Antibody variants against the molybdopterin synthase sulfur carrier subunit

A lysine projecting from a helix was the most distinctive residue of this site on the bacterial molybdopterin synthase sulfur carrier subunit. In the starting antibody Fv it met two aspartates, one from each chain. All structures and binding outcomes here were computed by prediction, and none was measured.

Target sequence: MQIQVHFYSYFKDLTGCTDTIETLTDGSTIDTLLKQLIERFPKLGGMQNSTLIAVGVEYQGRSYVLKAGDQVSLFPPVQGG

Starting design: VH: QITLKESGPTLVKPTQTLTLTCTVSGFSLTDAAVNWIRQPPGKALEWLGVIFAEGYKYYNAAFMSRLTITKDNSKNQVVLTMNNMDPVDTATYYCARDWPYASPFGLDYWGQGTLVTVSS VL: DIQMTQSPSSLSASVGDRVTITCKASQDVRYPLAWYQQKPGKAPKLLIYDASNRHTGVPDRFSGSGYGTDFTFTISSLQPEDIATYFCQQDFSLPYTFGQGTKLEIK

Predicted structure:
Amino acid sequence: MQIQVHFYSYFKDLTGCTDTIETLTDGSTIDTLLKQLIERFPKLGGMQNSTLIAVGVEYQGRSYVLKAGDQVSLFPPVQGG
Amino acid sequence: QITLKESGPTLVKPTQTLTLTCTVSGFSLTDAAVNWIRQPPGKALEWLGVIFAEGYKYYNAAFMSRLTITKDNSKNQVVLTMNNMDPVDTATYYCARDWPYASPFGLDYWGQGTLVTVSS
Amino acid sequence: DIQMTQSPSSLSASVGDRVTITCKASQDVRYPLAWYQQKPGKAPKLLIYDASNRHTGVPDRFSGSGYGTDFTFTISSLQPEDIATYFCQQDFSLPYTFGQGTKLEIK
């Protein structure tokens, strides 16, 4: 299945792109998607525990099971201070 | 030809605010991140923060309460502001480019640096 | 924050020697790891990025290796112009952090 991924804020700088398409095995979770993305874009890995992930307009947990054609948005953490 | 150059005062009194300007040439600030790094005399490099191409800022937590980084893309300028300067802040201050779109990743171009002395 | 620890802090070697500097990360940084050369009174210069890739124009005698937490920088045959301080830096996770540096001198 193919999943569209959108990078927001400074994740665009860390990846060098605004969006990408990922091919995943059917039944894959957000956690699987994130691990695959970090292999391609290793600088995302440094923020992985604090990355916010939305499917469509709803934030979802990493155990969420993706469906073909889902639109996944990745947002970096806001720096605390 | 890609260049970065730091400018601003070289002597600052304790408690005053430091303002440094990094002027860039040969690339657009809409395409690259600019980092600020300092080096106290004879000591290690210390990363201060970054302003990303899209405009988000990320600061080293140790300086976050007194540090501001801004930019003006049309003027090719990145500005570092650091409040409440202390003699321990005496260092050479550098700006450096991080270019994400074509290798290499890393701080590939640095300014020559400017020594800022903080003393009474 | 990820701490970067270099070894040794200083060393002396002869022209033609093989020089090895190590850098240890306090956490897994995978491969975003850079090496810089800083000559006295000058800004740092990027030599190696992503642990093992030479930056444009860097001589073949400079190399890097490693993944995760343990990284090595090597000068295969030391030249007189290689007198400098060498720094590692992780650019895997914000805030980016530098090693304390290794001062290299010629005997």

Numbering is sequential along each chain. Antibody residues are marked heavy or light, and unmarked ones, like that lysine, K43, are the target's. Each variant was made from and compared with the reference, the best design up to that point.

Heavy F52M was far inferior to the start by the score. The CDR-H2 phenylalanine had rested against Y10 and D13, and with methionine the antibody could not be placed confidently. A flexible chain was probably a poor substitute for the flat ring.

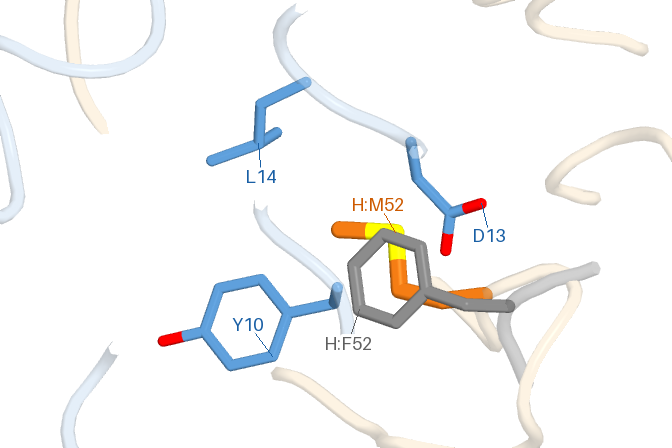
Heavy F52M beside Y10, D13 and L14, with the old side chain gray, the new one orange and target residues blue. Only one of the repeated predictions is pictured each time, with dashes for its possible hydrogen bonds; the text goes by what most predictions agree on, which may be fewer bonds.

Light Y31E/D91Q scored as inferior. The CDR-L1 tyrosine had lain against P42, and the CDR-L3 aspartate had formed a salt bridge with K43, which neutral glutamine cannot do. No reliable complex emerged, and the two effects could not be separated.

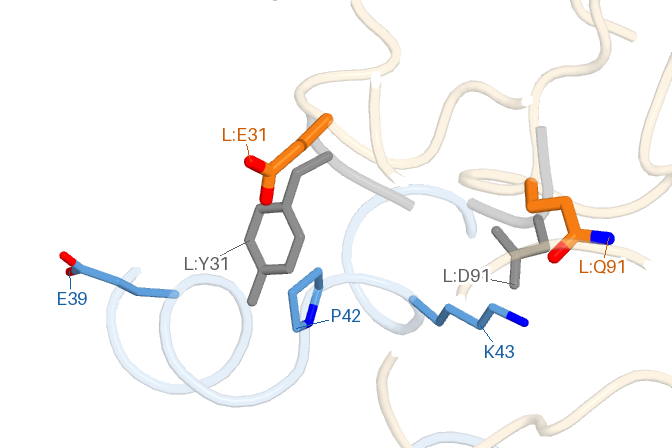
Light Y31E/D91Q with E39, P42 and K43.

Light P32I proved superior by the score and became the reference. In CDR-L1, proline had touched only P42, whereas isoleucine reached K43 too, plausibly covering the hydrocarbon part of the lysine. Contacts shifted elsewhere: heavy E54 gained a backbone hydrogen bond to D13, while heavy Y56 lost its bond to Q79.

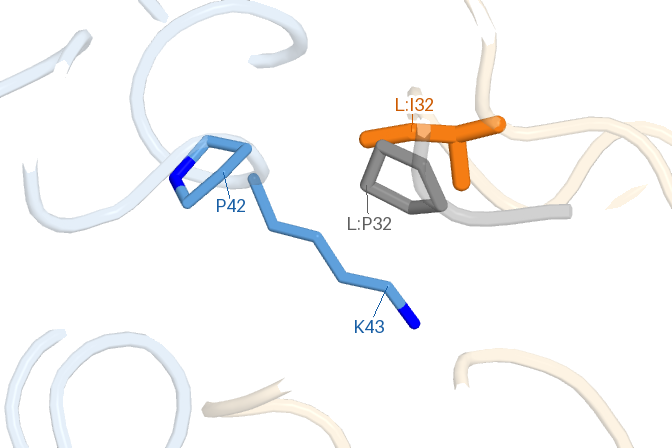
Light P32I with P42 and K43.

By the score, heavy F52P/Y101K was inferior to this new reference. Proline kept the contact with Y10 but gave up D13. In CDR-H3, the tyrosine had spread across L14, T15 and G16, while lysine only grazed G16. Either loss of packing could have been responsible.

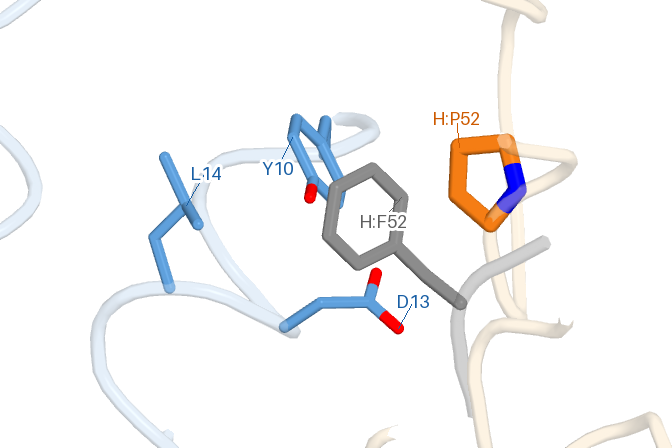
Heavy F52P with Y10, D13 and L14.

Heavy Y58T/P100D came out far inferior. The tyrosine had spanned Y10 and Q79, and the proline had brushed D13, L14 and K43. The variant had no dependable placement, though a shorter reach from threonine and a new negative charge near D13 were both plausible costs.

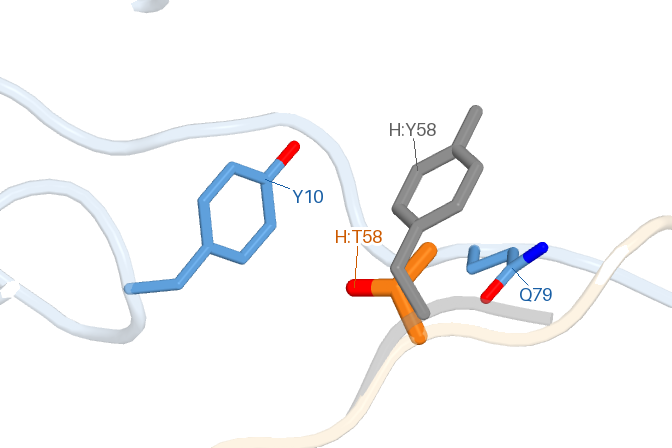
Heavy Y58T, laid onto the reference pose, with Y10 and Q79.

Light D91Y/S93R was also far inferior by the score. These CDR-L3 residues had supplied a salt bridge to K43 and a hydrogen bond to the G46 backbone. Removing an acid and adding a bulky cation near the lysine may have hurt, but the model was too uncertain to show new contacts.

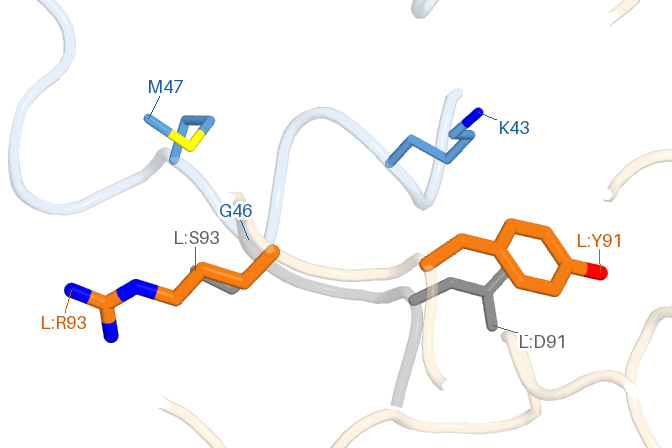
Light D91Y/S93R with K43, G46 and M47.

Pairing heavy Y56W with light S93T gave an inferior score. Tryptophan sat against S9 and Y10 as tyrosine had, and threonine kept the serine's hydrogen bond to G46. The contacts did not explain the decline.

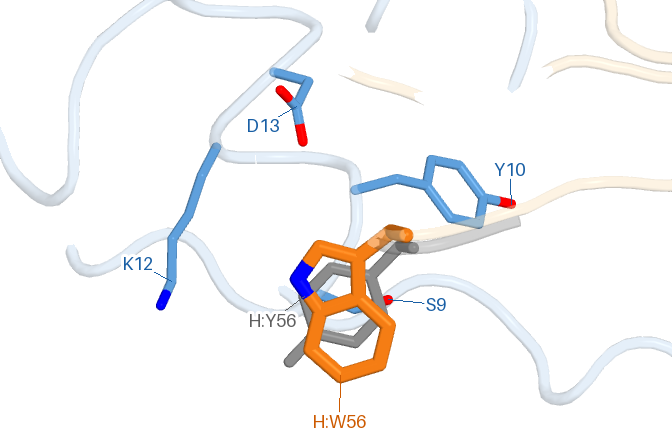
Heavy Y56W with S9, Y10, K12 and D13.

Heavy F52Y/Y101F ranked as far inferior. It merely added a hydroxyl to the ring facing Y10 and D13 and removed one from the ring over L14 to G16, yet no convincing complex remained. At least one of these sites seemed sensitive to a single oxygen.

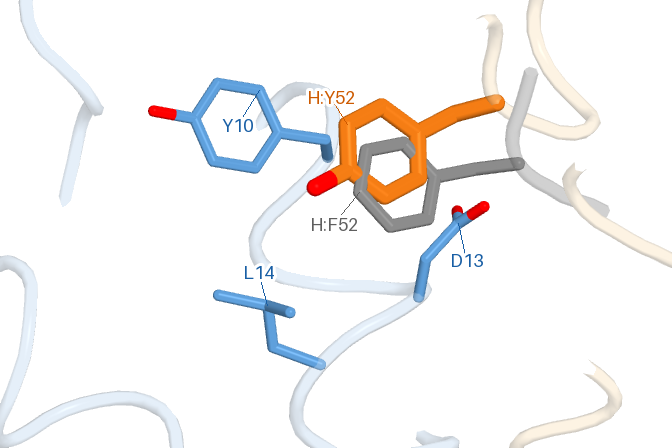
Heavy F52Y with Y10, D13 and L14.

With heavy F52L/Y101L, the score was again far inferior. Leucines replaced the same two rings, and the antibody's position became uncertain. Hydrophobicity alone was apparently not enough for the stretch from Y10 to G16.

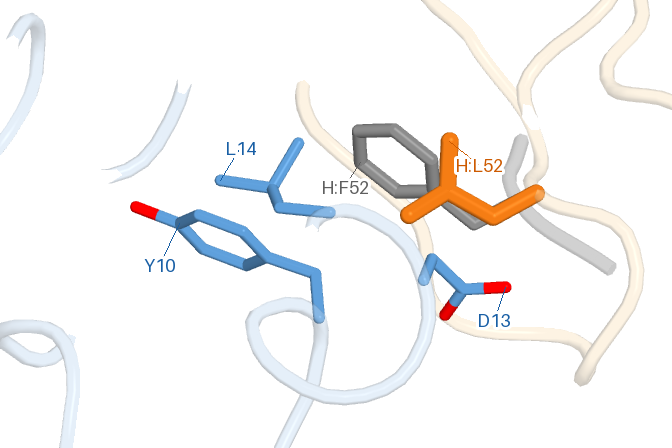
Heavy F52L, laid onto the reference pose, with Y10, D13 and L14.

The single mutation light L94W was far inferior by the score. The CDR-L3 leucine had nestled against Y10 and M47, and tryptophan touched both plus L14. The extra contact did not account for the result, although the indole may have been too bulky to sit comfortably.

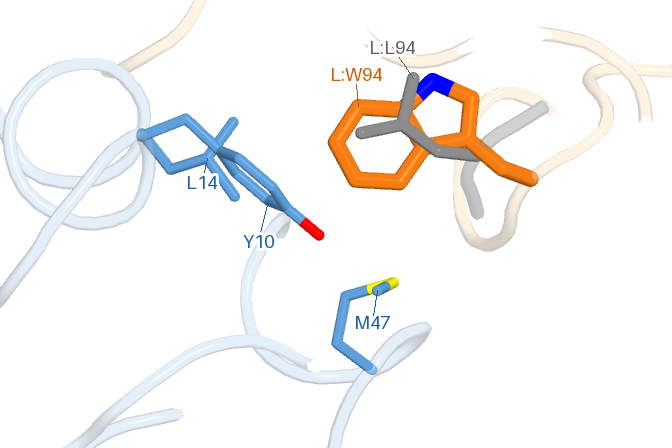
Light L94W with Y10, L14 and M47.

Heavy E54R with light D91W scored about level with the reference, which stayed in place. Glutamate had put an acid against D13, whereas arginine formed a salt bridge there and a hydrogen bond to the K12 backbone. Tryptophan, meanwhile, gave up the aspartate's salt bridge and hardly met K43. A gain and a loss may have cancelled.

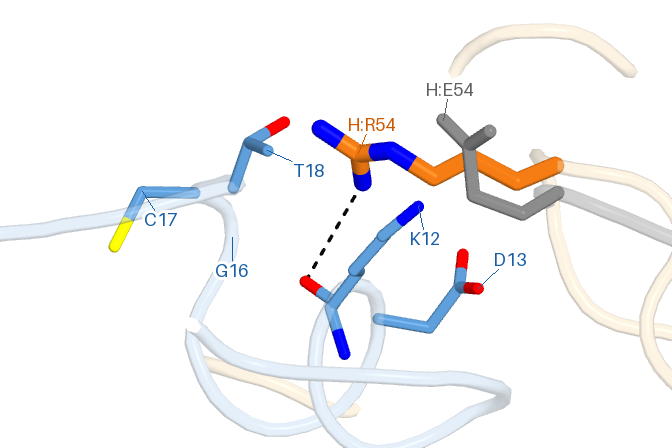
Heavy E54R with K12, D13, G16, C17 and T18.

Heavy E54R with light Y31H was superior by the score, and both mutations were carried forward. Arginine made the same new bonds to K12 and D13, this time with light D91 intact. Histidine only skimmed P42, as tyrosine had. The charge reversal was the likelier cause, though it was never tested alone.

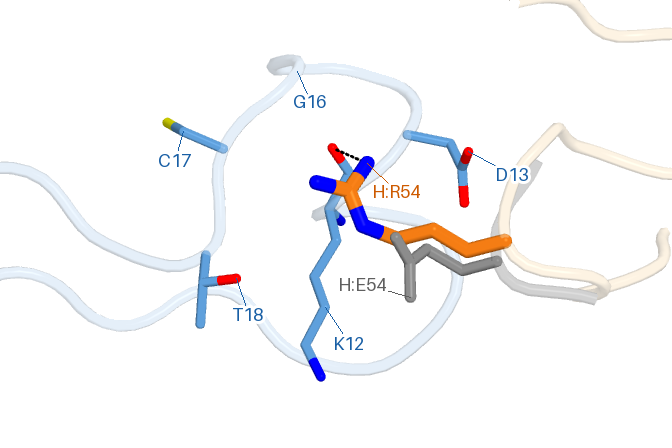
Heavy E54R beside K12, D13 and the G16 to T18 stretch.

Heavy A53P left the score essentially unchanged and was not kept. Alanine had made a backbone hydrogen bond to D13. Proline, which has no amide hydrogen, leaned against D13 instead, as did heavy P100, and this packing perhaps made up for the bond.

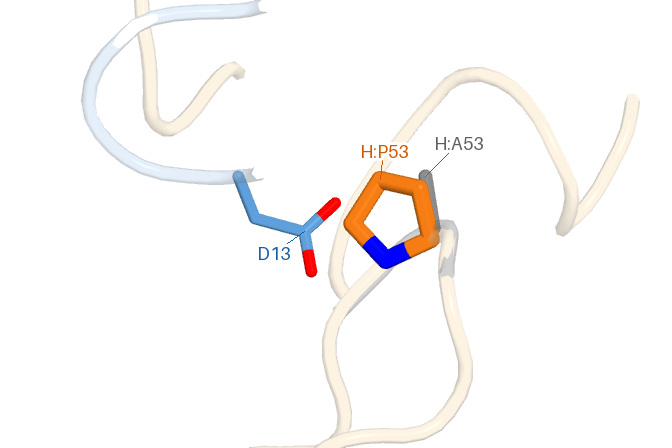
Heavy A53P with D13.

The variant combining heavy Y101I and light F92A was inferior. Isoleucine held only T15 of the tyrosine's L14 to G16 patch. Phenylalanine had covered G45 and G46, while alanine scarcely reached K43 and G46. Heavy R54 also lost its salt bridge. Broad rings probably suited these surfaces, where glycines leave the backbone exposed.

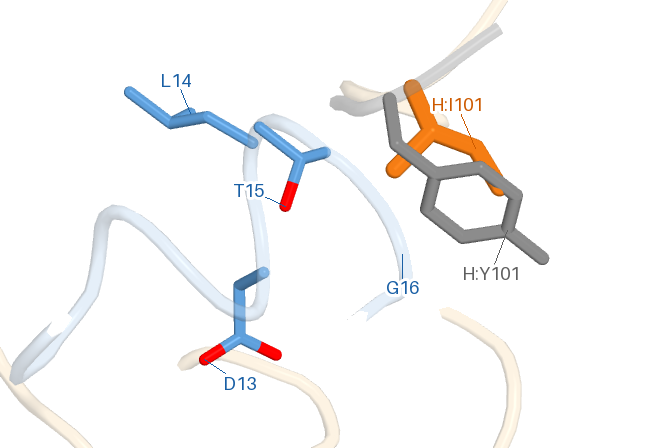
Heavy Y101I with D13, L14, T15 and G16.

Heavy Y59D together with light L94I was far inferior by the score. Aspartate preserved the tyrosine's backbone hydrogen bond to Q79, but isoleucine loosened the leucine's contact with Y10 and M47. That suggested a need for leucine's particular shape, although the added charge could also have contributed.

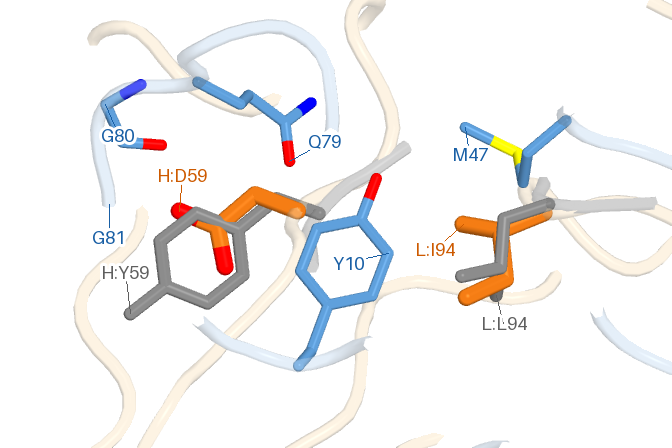
Light L94I and heavy Y59D with Y10, M47, Q79, G80 and G81.

Heavy D98E with light H31Y earned a superior score and became the reference. In CDR-H3, glutamate kept the aspartate's salt bridge to K43, and the restored tyrosine touched P42 as lightly as histidine had. The longer acid may have met the lysine at a better angle, but the contacts did not settle which mutation helped.

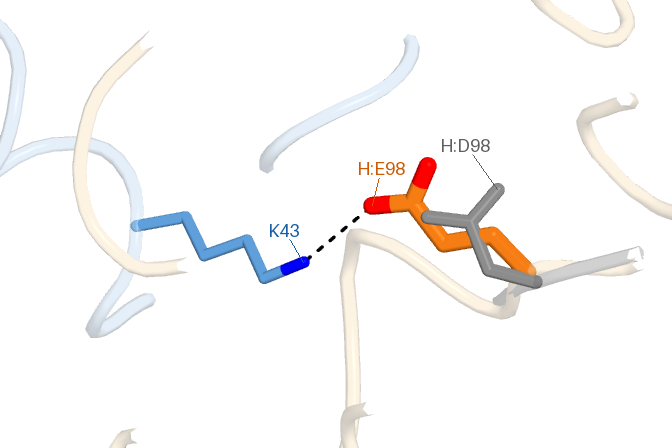
Heavy D98E with K43.

Heavy Y58L was far inferior by the score. Leucine stayed against Y10 but no longer reached Q79. As with threonine earlier, the replacement seemed too short to link the helix to the target's C-terminal tail.

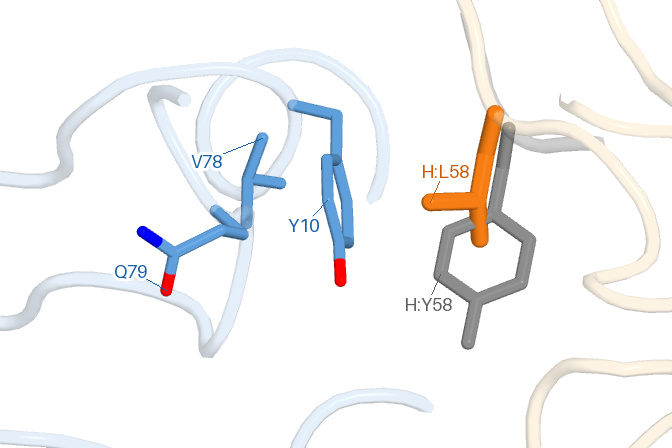
Heavy Y58L with Y10, V78 and Q79.

The best design overall carried heavy E54R/D98E and light P32I. It was far superior to the start by the score, and its interface was predicted with confidence.

Final design: VH: QITLKESGPTLVKPTQTLTLTCTVSGFSLTDAAVNWIRQPPGKALEWLGVIFARGYKYYNAAFMSRLTITKDNSKNQVVLTMNNMDPVDTATYYCAREWPYASPFGLDYWGQGTLVTVSS VL: DIQMTQSPSSLSASVGDRVTITCKASQDVRYILAWYQQKPGKAPKLLIYDASNRHTGVPDRFSGSGYGTDFTFTISSLQPEDIATYFCQQDFSLPYTFGQGTKLEIK

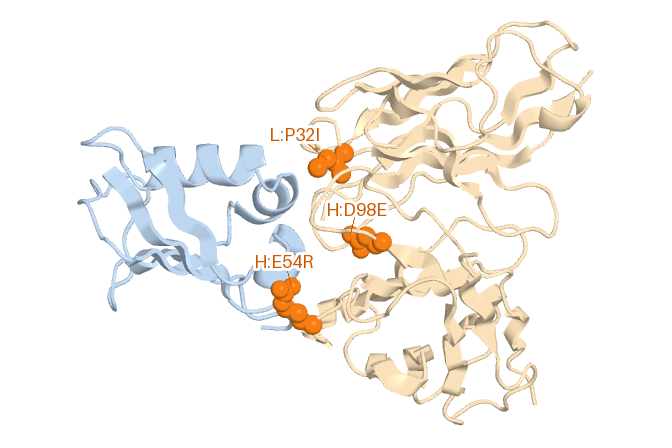
The final complex, with the target pale blue, the binder pale orange and side chains that differ from the start as orange spheres.

The predictions favored complementary charges at two places: arginine at heavy 54 facing D13, and acids at heavy 98 and light 91 around K43, with isoleucine at light 32 alongside. Around Y10 they favored phenylalanine at heavy 52, tyrosines at heavy 56 and 58, and leucine at light 94. On the evidence of paired mutations only, they also preferred tyrosine at heavy 101, phenylalanine at light 92 and a small serine at light 93 against the target's glycines. The things to avoid were an acid facing D13, fewer acids at K43, and reshaping the residues around Y10, where even conservative substitutions weakened predicted binding.